The target is a SnoaL-like domain-containing protein from Actinomycetes: MTAEPASLAAREAVRDTLAAYTHAGDRYRLDDLAALFTEDGVLEIRGREPARGRAAIVAALTAPGGESRTTRFFVRHFVTNVWFEELTVDVARVASYFAVLTPSGLDHWGRYRDELVPVGDRWLFRHRRVTVDAAAPDSSVPAELLR

The starting binder is a nanobody, numbered sequentially rather than by an antibody scheme: EVQLVESGGGLVQPGGSLRLSCAASGRTSGIKLMAWFRQAPGQEREFVAGILVRSGFTLYADSVRGRFTNSRDNSKNTLYLQMNSLRAEDTAVYYCAATAKGYWFNTFGEGTFEYWGQGTLVTVSS

Here is the predicted structure of the unmutated complex.
């Protein structure tokens, strides 16, 4: 099998964006997370209204009442099985699994369905759909997201 | 419904110690997170310490780390805050809080906690 150097570079840039999202989220750096989306990008969490644009994305992920980063229990997102369903010069469509650990252990897990587009030397999310498939009984995930 | 009742507040000299208690009653089996908050006069309420009920893992505000110890007695549904090396700036009303709900990225804020006690006053003064 041969792959064009540009195709390999695109795959790596997309994987870097997927990783950057989890690092930003796990550190509660929501502005950094939102910057991984295009200006009109959409974060869609199944069971809630899609958040359209960076400001709405930050708002959708911000805890009510405002909590400093120093008062959070840690969380770790692990993304696996990254599968490029489509890759062209203009778009990447990617499916992956995620699992989330907290100090209580395995907390919740699910799937990402992503559409990314090239912006300069990077690939940014135009759309990320998050589906939570299951959660531990004492998970912090809002219950309405489990259907 | 969950009820939280704090006790153990009082007047103490700098460098002294106090132990706060928060007794939980009602439908407590679903509680996932318990925490202590405090509010000094004219200040916003601030996080002090939190505990994940299932694991017992605790987190502390930087201002109290090393001086305060959060713990829980599962058999009594009671949350404790052992406060050592108390300082004048620890003077506040201390509130116990609990929730059966969480939010993204395992965060705590006043808006994520469903149940609150009425508070217990701690005064650190010579």
């Amino acid at each position: 099998m041969t792959a064009e150097p540009a195709s390999l570079a695109a795959r790596e840039a997309v994987r870097d964006t997927l990783a950057a999202y989890t690092h930003a989220g796990d550190r509660y750096r929501l502005d950094d997370l939102a910057a991984l989306f295009t200006e009109d990008g959409v974060l869609e969490i199944r069971g809630r209204e899609p958040a359209r644009g960076r400001a709405a994305i930050v708002a959708a992920l911000t805890a009510p009442g405002g909590e400093s980063r120093t008062t959070r229990f840690f969380v770790r997102h692990f993304v696996t099985n990254v599968w490029f369903e489509e890759l062209t010069v203009d778009v990447a469509r990617v499916a992956s699994y995620f699992a989330v650990l907290t100090p209580s252990g395995l907390d919740h897990w699910g799937r990402y369905r992503d559409e990314l587009v090239p912006v300069g030397d990077r690939w940014l999310f135009r759309h990320r759909r998050v589906t939570v498939d299951a959660a531990a009984p004492d998970s912090s995930v809002p219950a309405e997201l489990l259907r | 419904e969950v009820q939280l009742v704090e006790s153990g507040g009082g007047l103490v000299q700098p460098g002294g110690s106090l132990r706060l208690s928060c007794a939980a009653s009602g439908r407590t089996s679903g509680i996932k997170l318990m925490a202590w908050f405090r509010q000094a006069p004219g200040q916003e309420r601030e996080f002090v310490a939190g505990i994940l009920v299932r694991s017992g893992f605790t987190l502390y505000a930087d201002s109290v780390r090393g001086r305060f110890t959060n713990s829980r007695d599962n058999s009594k549904n009671t949350l404790y805050l052992q406060m050592n090396s108390l300082r004048a700036e620890d003077t506040a009303v201390y509130y116990c809080a609990a929730t059966a709900k969480g939010y993204w990225f395992n965060t705590f804020g006043e808006g994520t906690f469903e149940y609150w006690g009425q508070g217990t006053l701690v005064t650190v003064s010579s």

The site is mostly loops. All three binder CDRs converge on target Phe73, CDR1 and CDR2 reach target Asp138, and CDR3 sets aromatic side chains around target Leu61. The interfaces are model-generated, and every effect on binding is predicted from them rather than measured.

What happens with Phe57→Leu and Gly102→Pro, where the phenylalanine rests on target Phe73 and Pro103 and the glycine grazes target Ser140? Predicted affinity is lower, so the start remains the working design. The variant cannot be placed reliably, perhaps because it loses an aromatic contact or stiffens CDR3.

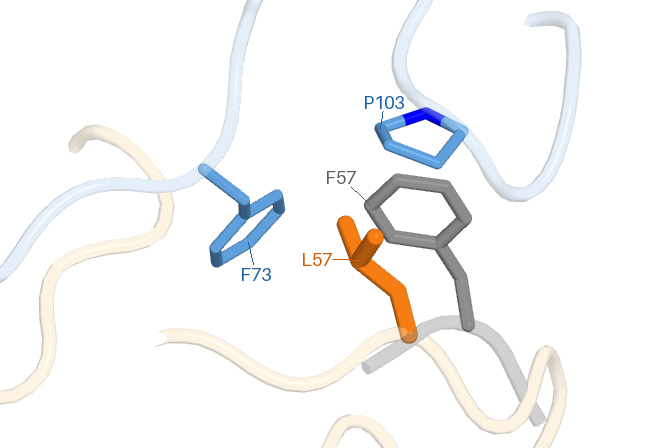
Phe57→Leu, with the old side chain gray, the new one orange, and target Phe73 and Pro103 blue. Only one of the repeated predictions is pictured each time, with dashes for its possible hydrogen bonds; the text follows the consensus of the predictions, so the two can differ.

Can CDR2 take Leu52→Pro, at a leucine that also lies against target Phe73 and Pro103? By the model, this variant is less likely to bind. Its position is uncertain, but proline probably shortens the side chain's reach and strains the backbone.

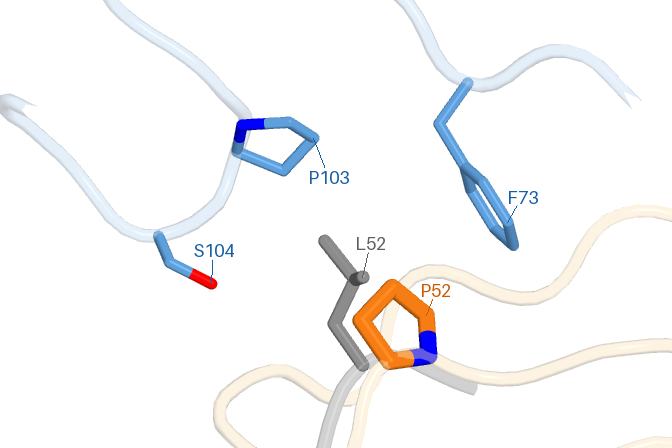
Leu52→Pro beside target Phe73, Pro103 and Ser104.

How does CDR3 respond to Asn106→Lys, Gly111→Ile and Thr112→Met? The asparagine touches target Thr102 and shares a backbone hydrogen bond with target Phe73, the glycine brushes target Pro64 and Gly65, and the threonine meets Pro64. Predicted affinity falls. No dependable structure emerges, and no single edit can be blamed.

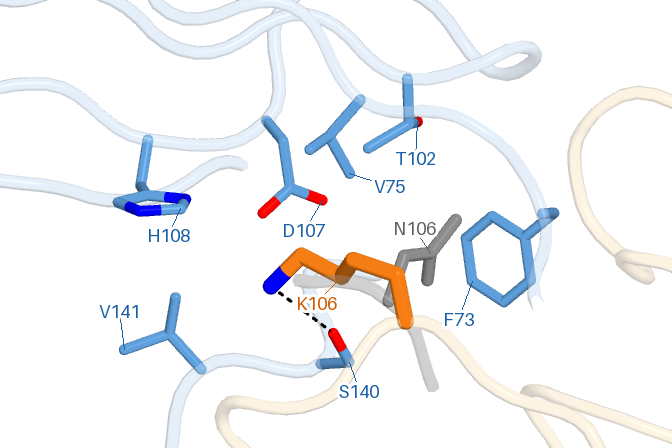
Asn106→Lys near target Phe73, Val75 and Thr102.

What about Ile51→Arg, Phe105→Ile and Phe108→Tyr? Binder Phe108 contacts target Phe73, which binder Ile51 only skims, while binder Phe105 nestles among target residues including Tyr28, Leu61 and Val75. The model finds binding less likely. It offers no trustworthy contacts to explain why.

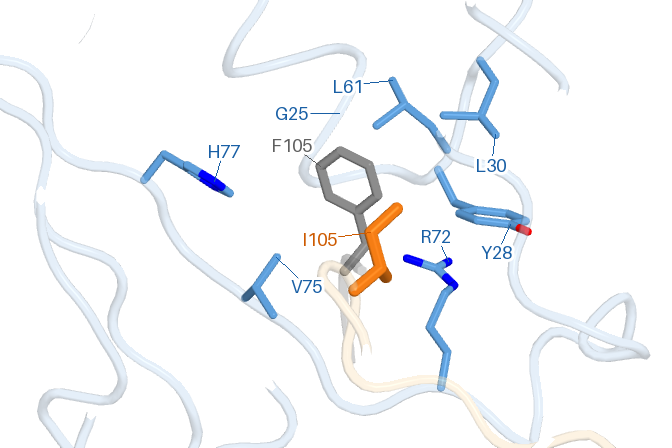
Phe105→Ile among target Tyr28, Leu61, Val75 and His77.

Does Gly111→Tyr alter anything at the glycine's faint contact with target Pro64 and Gly65? Predicted affinity is about the same, and the edit is not kept. The tyrosine lies on Gly65 and binder Phe108 picks up target Arg72, apparently without net benefit.

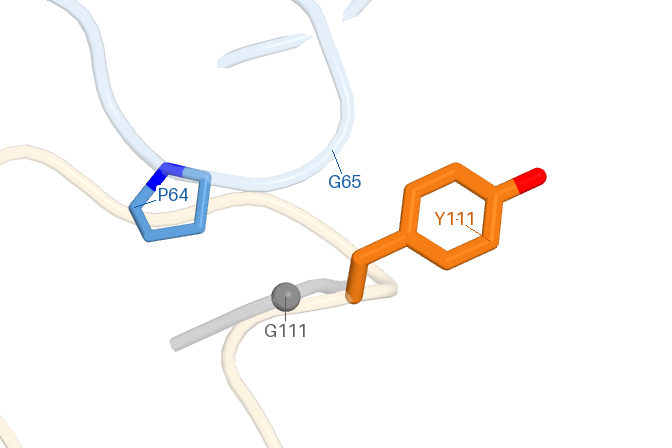
Gly111→Tyr beside target Pro64 and Gly65.

How do Gly50→Leu and Asn106→Val fare, with the glycine just reaching target Phe73 and the asparagine bonded to its backbone? Computed affinity drops. The variant has no clear placement, and crowding around Phe73 is only one possible cause.

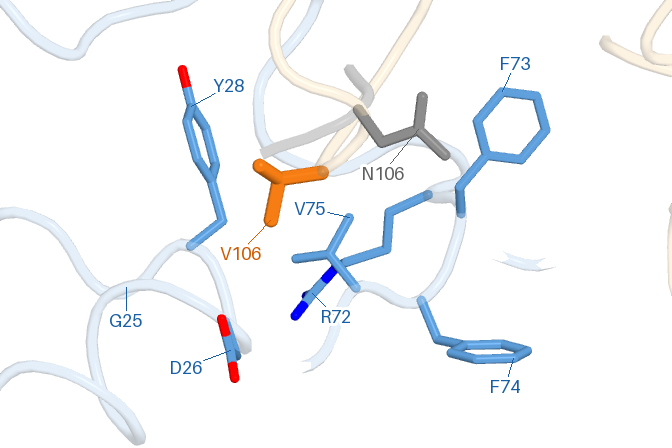
Asn106→Val near target Tyr28, Arg72, Phe73 and Val75.

What does Phe108→Lys do, at a ring that leans on target Phe73? It makes binding less likely, by the model. The new contacts are unresolved, but a flexible, charged side chain is plausibly a poor substitute for ring-against-ring packing.

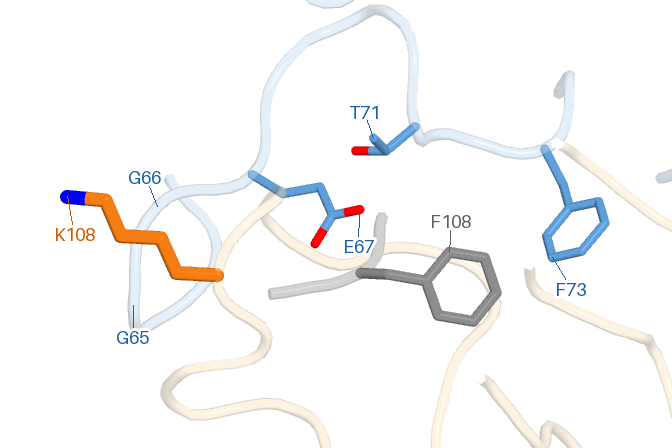
Phe108→Lys laid onto the earlier design's pose, near target Thr71 and Phe73.

What follows from Leu33→Gly, Leu52→Phe and Trp104→Ser? Both binder leucines touch target Phe73, and the tryptophan meets target Ile45, Leu61 and Leu145. Predicted affinity is lower. No reliable complex results, though the glycine and serine presumably give up useful nonpolar surface.

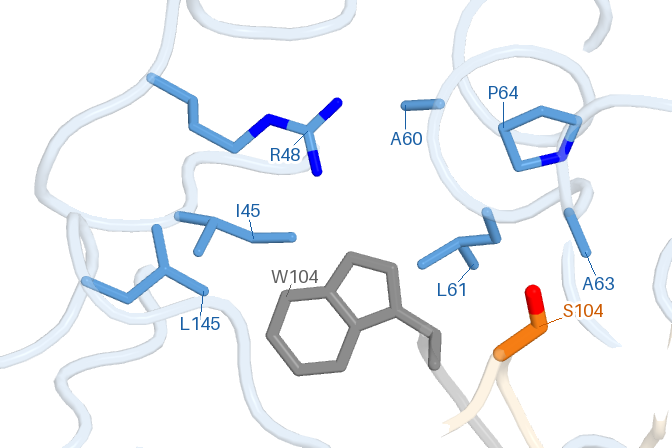
Trp104→Ser laid onto the earlier design's pose, near target Ile45, Leu61 and Leu145.

What does Phe105→Gly do alone, removing the ring from among target Gly25, Tyr28, Leu30, Leu33, Leu61, Val75 and His77? This variant is more likely to bind, by the model, and becomes the working design. The binder shifts, leaving the glycine just grazing target Ser140. Binder Asn106 gains target Val75 and binder Thr107 hydrogen-bonds to target Thr71, while binder Leu33 and Leu59 leave target Phe73. Despite its many contacts, the ring may have held CDR3 in a less favorable arrangement.

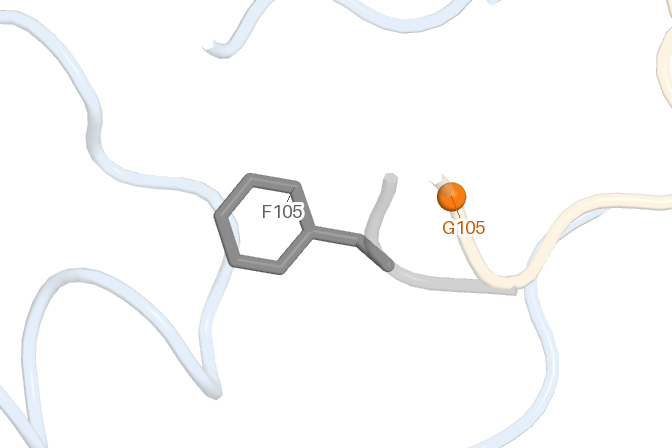
Phe105→Gly, with the old binder laid onto the new pose.

What comes of adding Leu33→Arg, Lys101→Pro and Asn106→Gly? The leucine and lysine now have no consistent partners, while the asparagine hydrogen-bonds to target Arg72 and Phe73 and touches target Val75. Predicted affinity is far higher, and all three edits carry forward. The arginine lies against Phe73 and hydrogen-bonds to target Ser140, the proline touches Ser140, and the glycine keeps the backbone bond to Phe73. Binder Gly102 also takes over from binder Tyr103 in bonding to Ser140's backbone. Arginine can combine packing with a polar tip, and proline and glycine may reshape the loop, but their contributions cannot be separated.

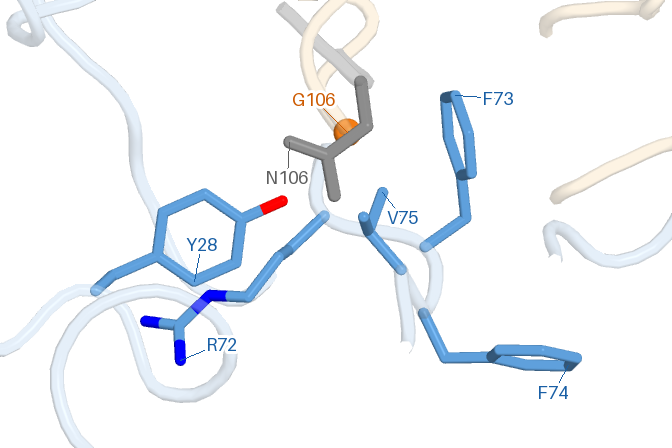
Asn106→Gly near target Arg72, Phe73 and Val75.

How does this working design take Gly111→Trp, where the glycine still skims target Pro64 and Gly65? Modelled affinity goes down, so glycine stays. The tryptophan covers target Ala63, Pro64 and Gly65 and hydrogen-bonds to the backbone of target Gly66, while binder Thr107 loses target Glu67. These mostly added contacts do not explain the decline.

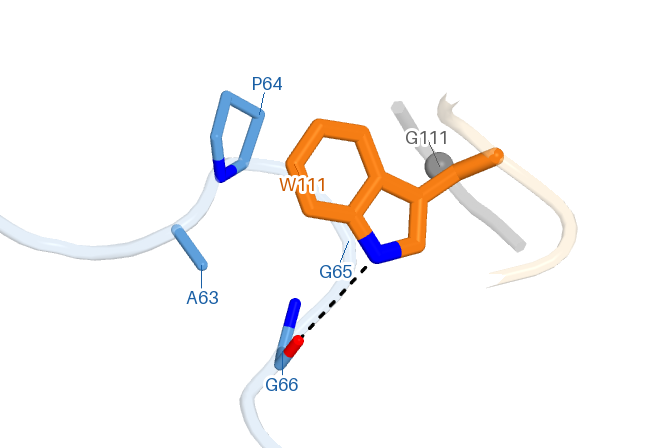
Gly111→Trp beside target Ala63, Pro64, Gly65 and Gly66.

And Leu59→Glu with Gly111→Ile, changing a leucine that rests on target Thr71 along with that same glycine? Binding is far less likely, by the model. The variant has no settled position. Burying a charge or restricting the loop could each be costly.

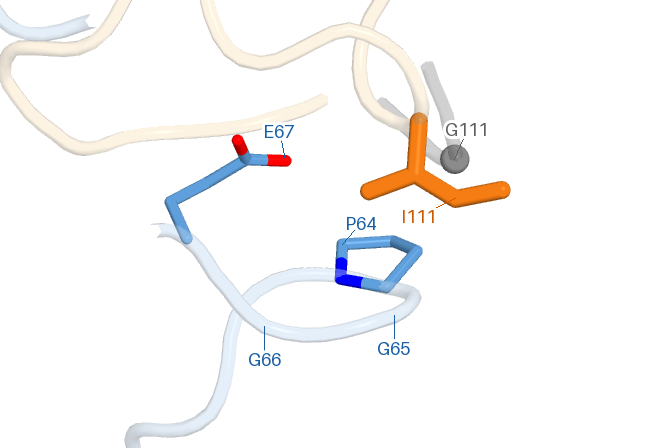
Gly111→Ile near target Pro64, Gly65 and Glu67.

What do Leu52→Met and Arg54→Val do in CDR2, where the leucine touches target Phe73 and the arginine target Asp138? Predicted affinity rises, and both join the working design. Methionine spans Phe73 and Asp138, and valine meets Asp138 and target Pro137. The valine's backbone and binder Ser55 now hydrogen-bond to Asp138, although Ser55 loses its bond to target Ser104. Together the edits may let the loop close around the aspartate.

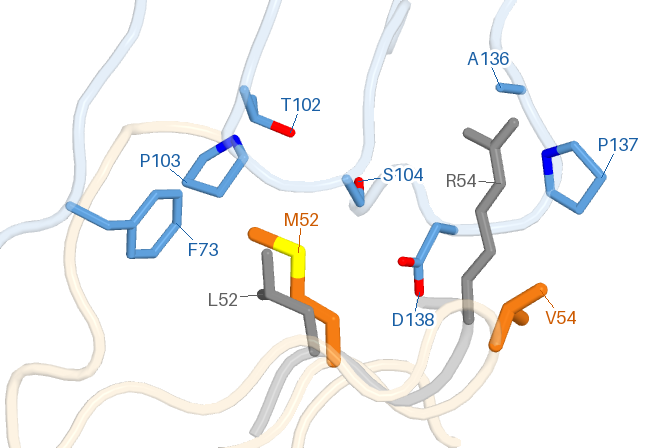
Leu52→Met and Arg54→Val near target Phe73, Pro137 and Asp138.

What does Gly111→Val make of the light contact with target Pro64 and Gly65? Predicted affinity is lower, and the edit is dropped. Valine sits more fully against both, so contacts give no explanation. As with tyrosine and tryptophan, lost backbone freedom may offset the added packing.

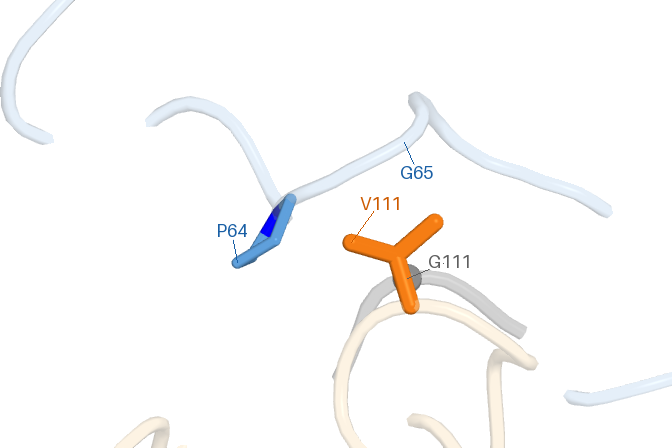
Gly111→Val beside target Pro64 and Gly65.

How do Phe57→Thr, Trp104→Leu and Gly105→Tyr fare? The phenylalanine contacts target Phe73 and Pro103, the tryptophan now lies along target Ser140, Val141, Pro142 and Leu145, and the glycine brushes target Phe73 and Val75. The model makes binding far less likely. Threonine keeps only Pro103, leucine makes glancing contacts, and tyrosine reaches target Gly25, Leu61 and His77. The binder shifts and its Arg33 and Met52 leave Phe73, suggesting that the tyrosine's contacts cannot repay a loosened grip there.

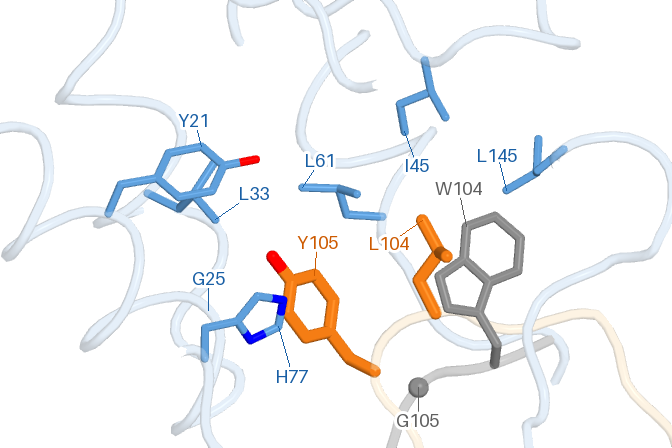
Trp104→Leu and Gly105→Tyr near target Gly25, Leu61, His77 and Leu145.

What results from Leu59→Gln and Gly111→Asp, with the leucine on target Thr71 and the glycine beside target Pro64 and Gly65? Computed affinity is lower. Glutamine hydrogen-bonds to the backbone of target Arg72, and aspartate presses on Pro64 and Gly65. Stripping water from these polar groups may cost more than the contacts return.

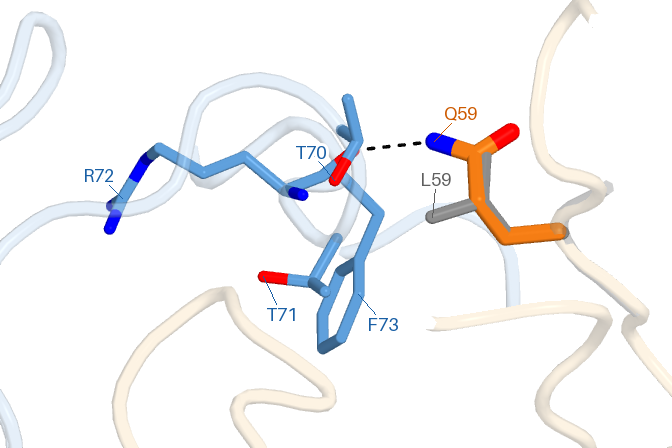
Leu59→Gln beside target Thr71, Arg72 and Phe73.

The best design carries Leu33→Arg, Leu52→Met, Arg54→Val, Lys101→Pro, Phe105→Gly and Asn106→Gly. Its predicted affinity is far higher than the start's, and its interface is modelled with confidence.

Its sequence is: EVQLVESGGGLVQPGGSLRLSCAASGRTSGIKRMAWFRQAPGQEREFVAGIMVVSGFTLYADSVRGRFTNSRDNSKNTLYLQMNSLRAEDTAVYYCAATAPGYWGGTFGEGTFEYWGQGTLVTVSS

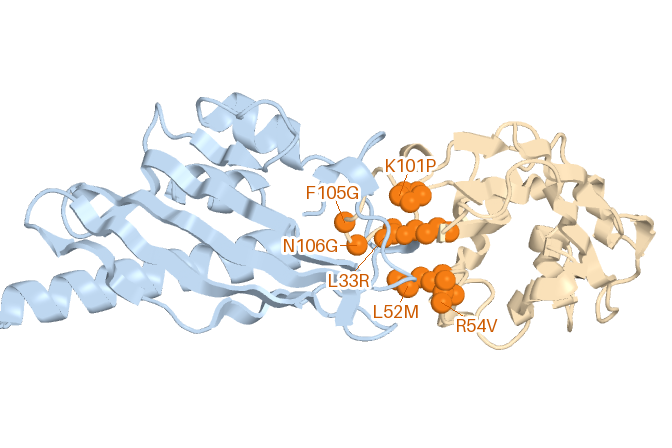
The final complex, with the target pale blue, the binder pale orange and side chains that differ from the start as orange spheres.

The predictions favor a binder that surrounds target Phe73 with aromatic or long side chains, here Arg33, Met52, Phe57 and Phe108. They also favor hydrogen bonds to the target's loops, many through backbone: binder Gly106 to target Phe73, binder Thr107 and Phe108 to target Thr71, binder Val54 and Ser55 to target Asp138, and binder Arg33 and Gly102 to target Ser140. Nonpolar packing completes the interface, with binder Phe47 and Leu59 on target Thr71, binder Pro101 on target Ser140, and binder Trp104 against target Val141, Pro142 and Leu145.

Only glycine at binder position 105 is isolated as a predicted gain, while the other kept edits are supported as groups. The predictions argue against proline at binder position 52, lysine at 108 and, less certainly, smaller residues at 57 and 104 or polar ones at 59. They favor leaving binder Gly111 alone, since no side chain tried there brings a gain, even when it adds contacts.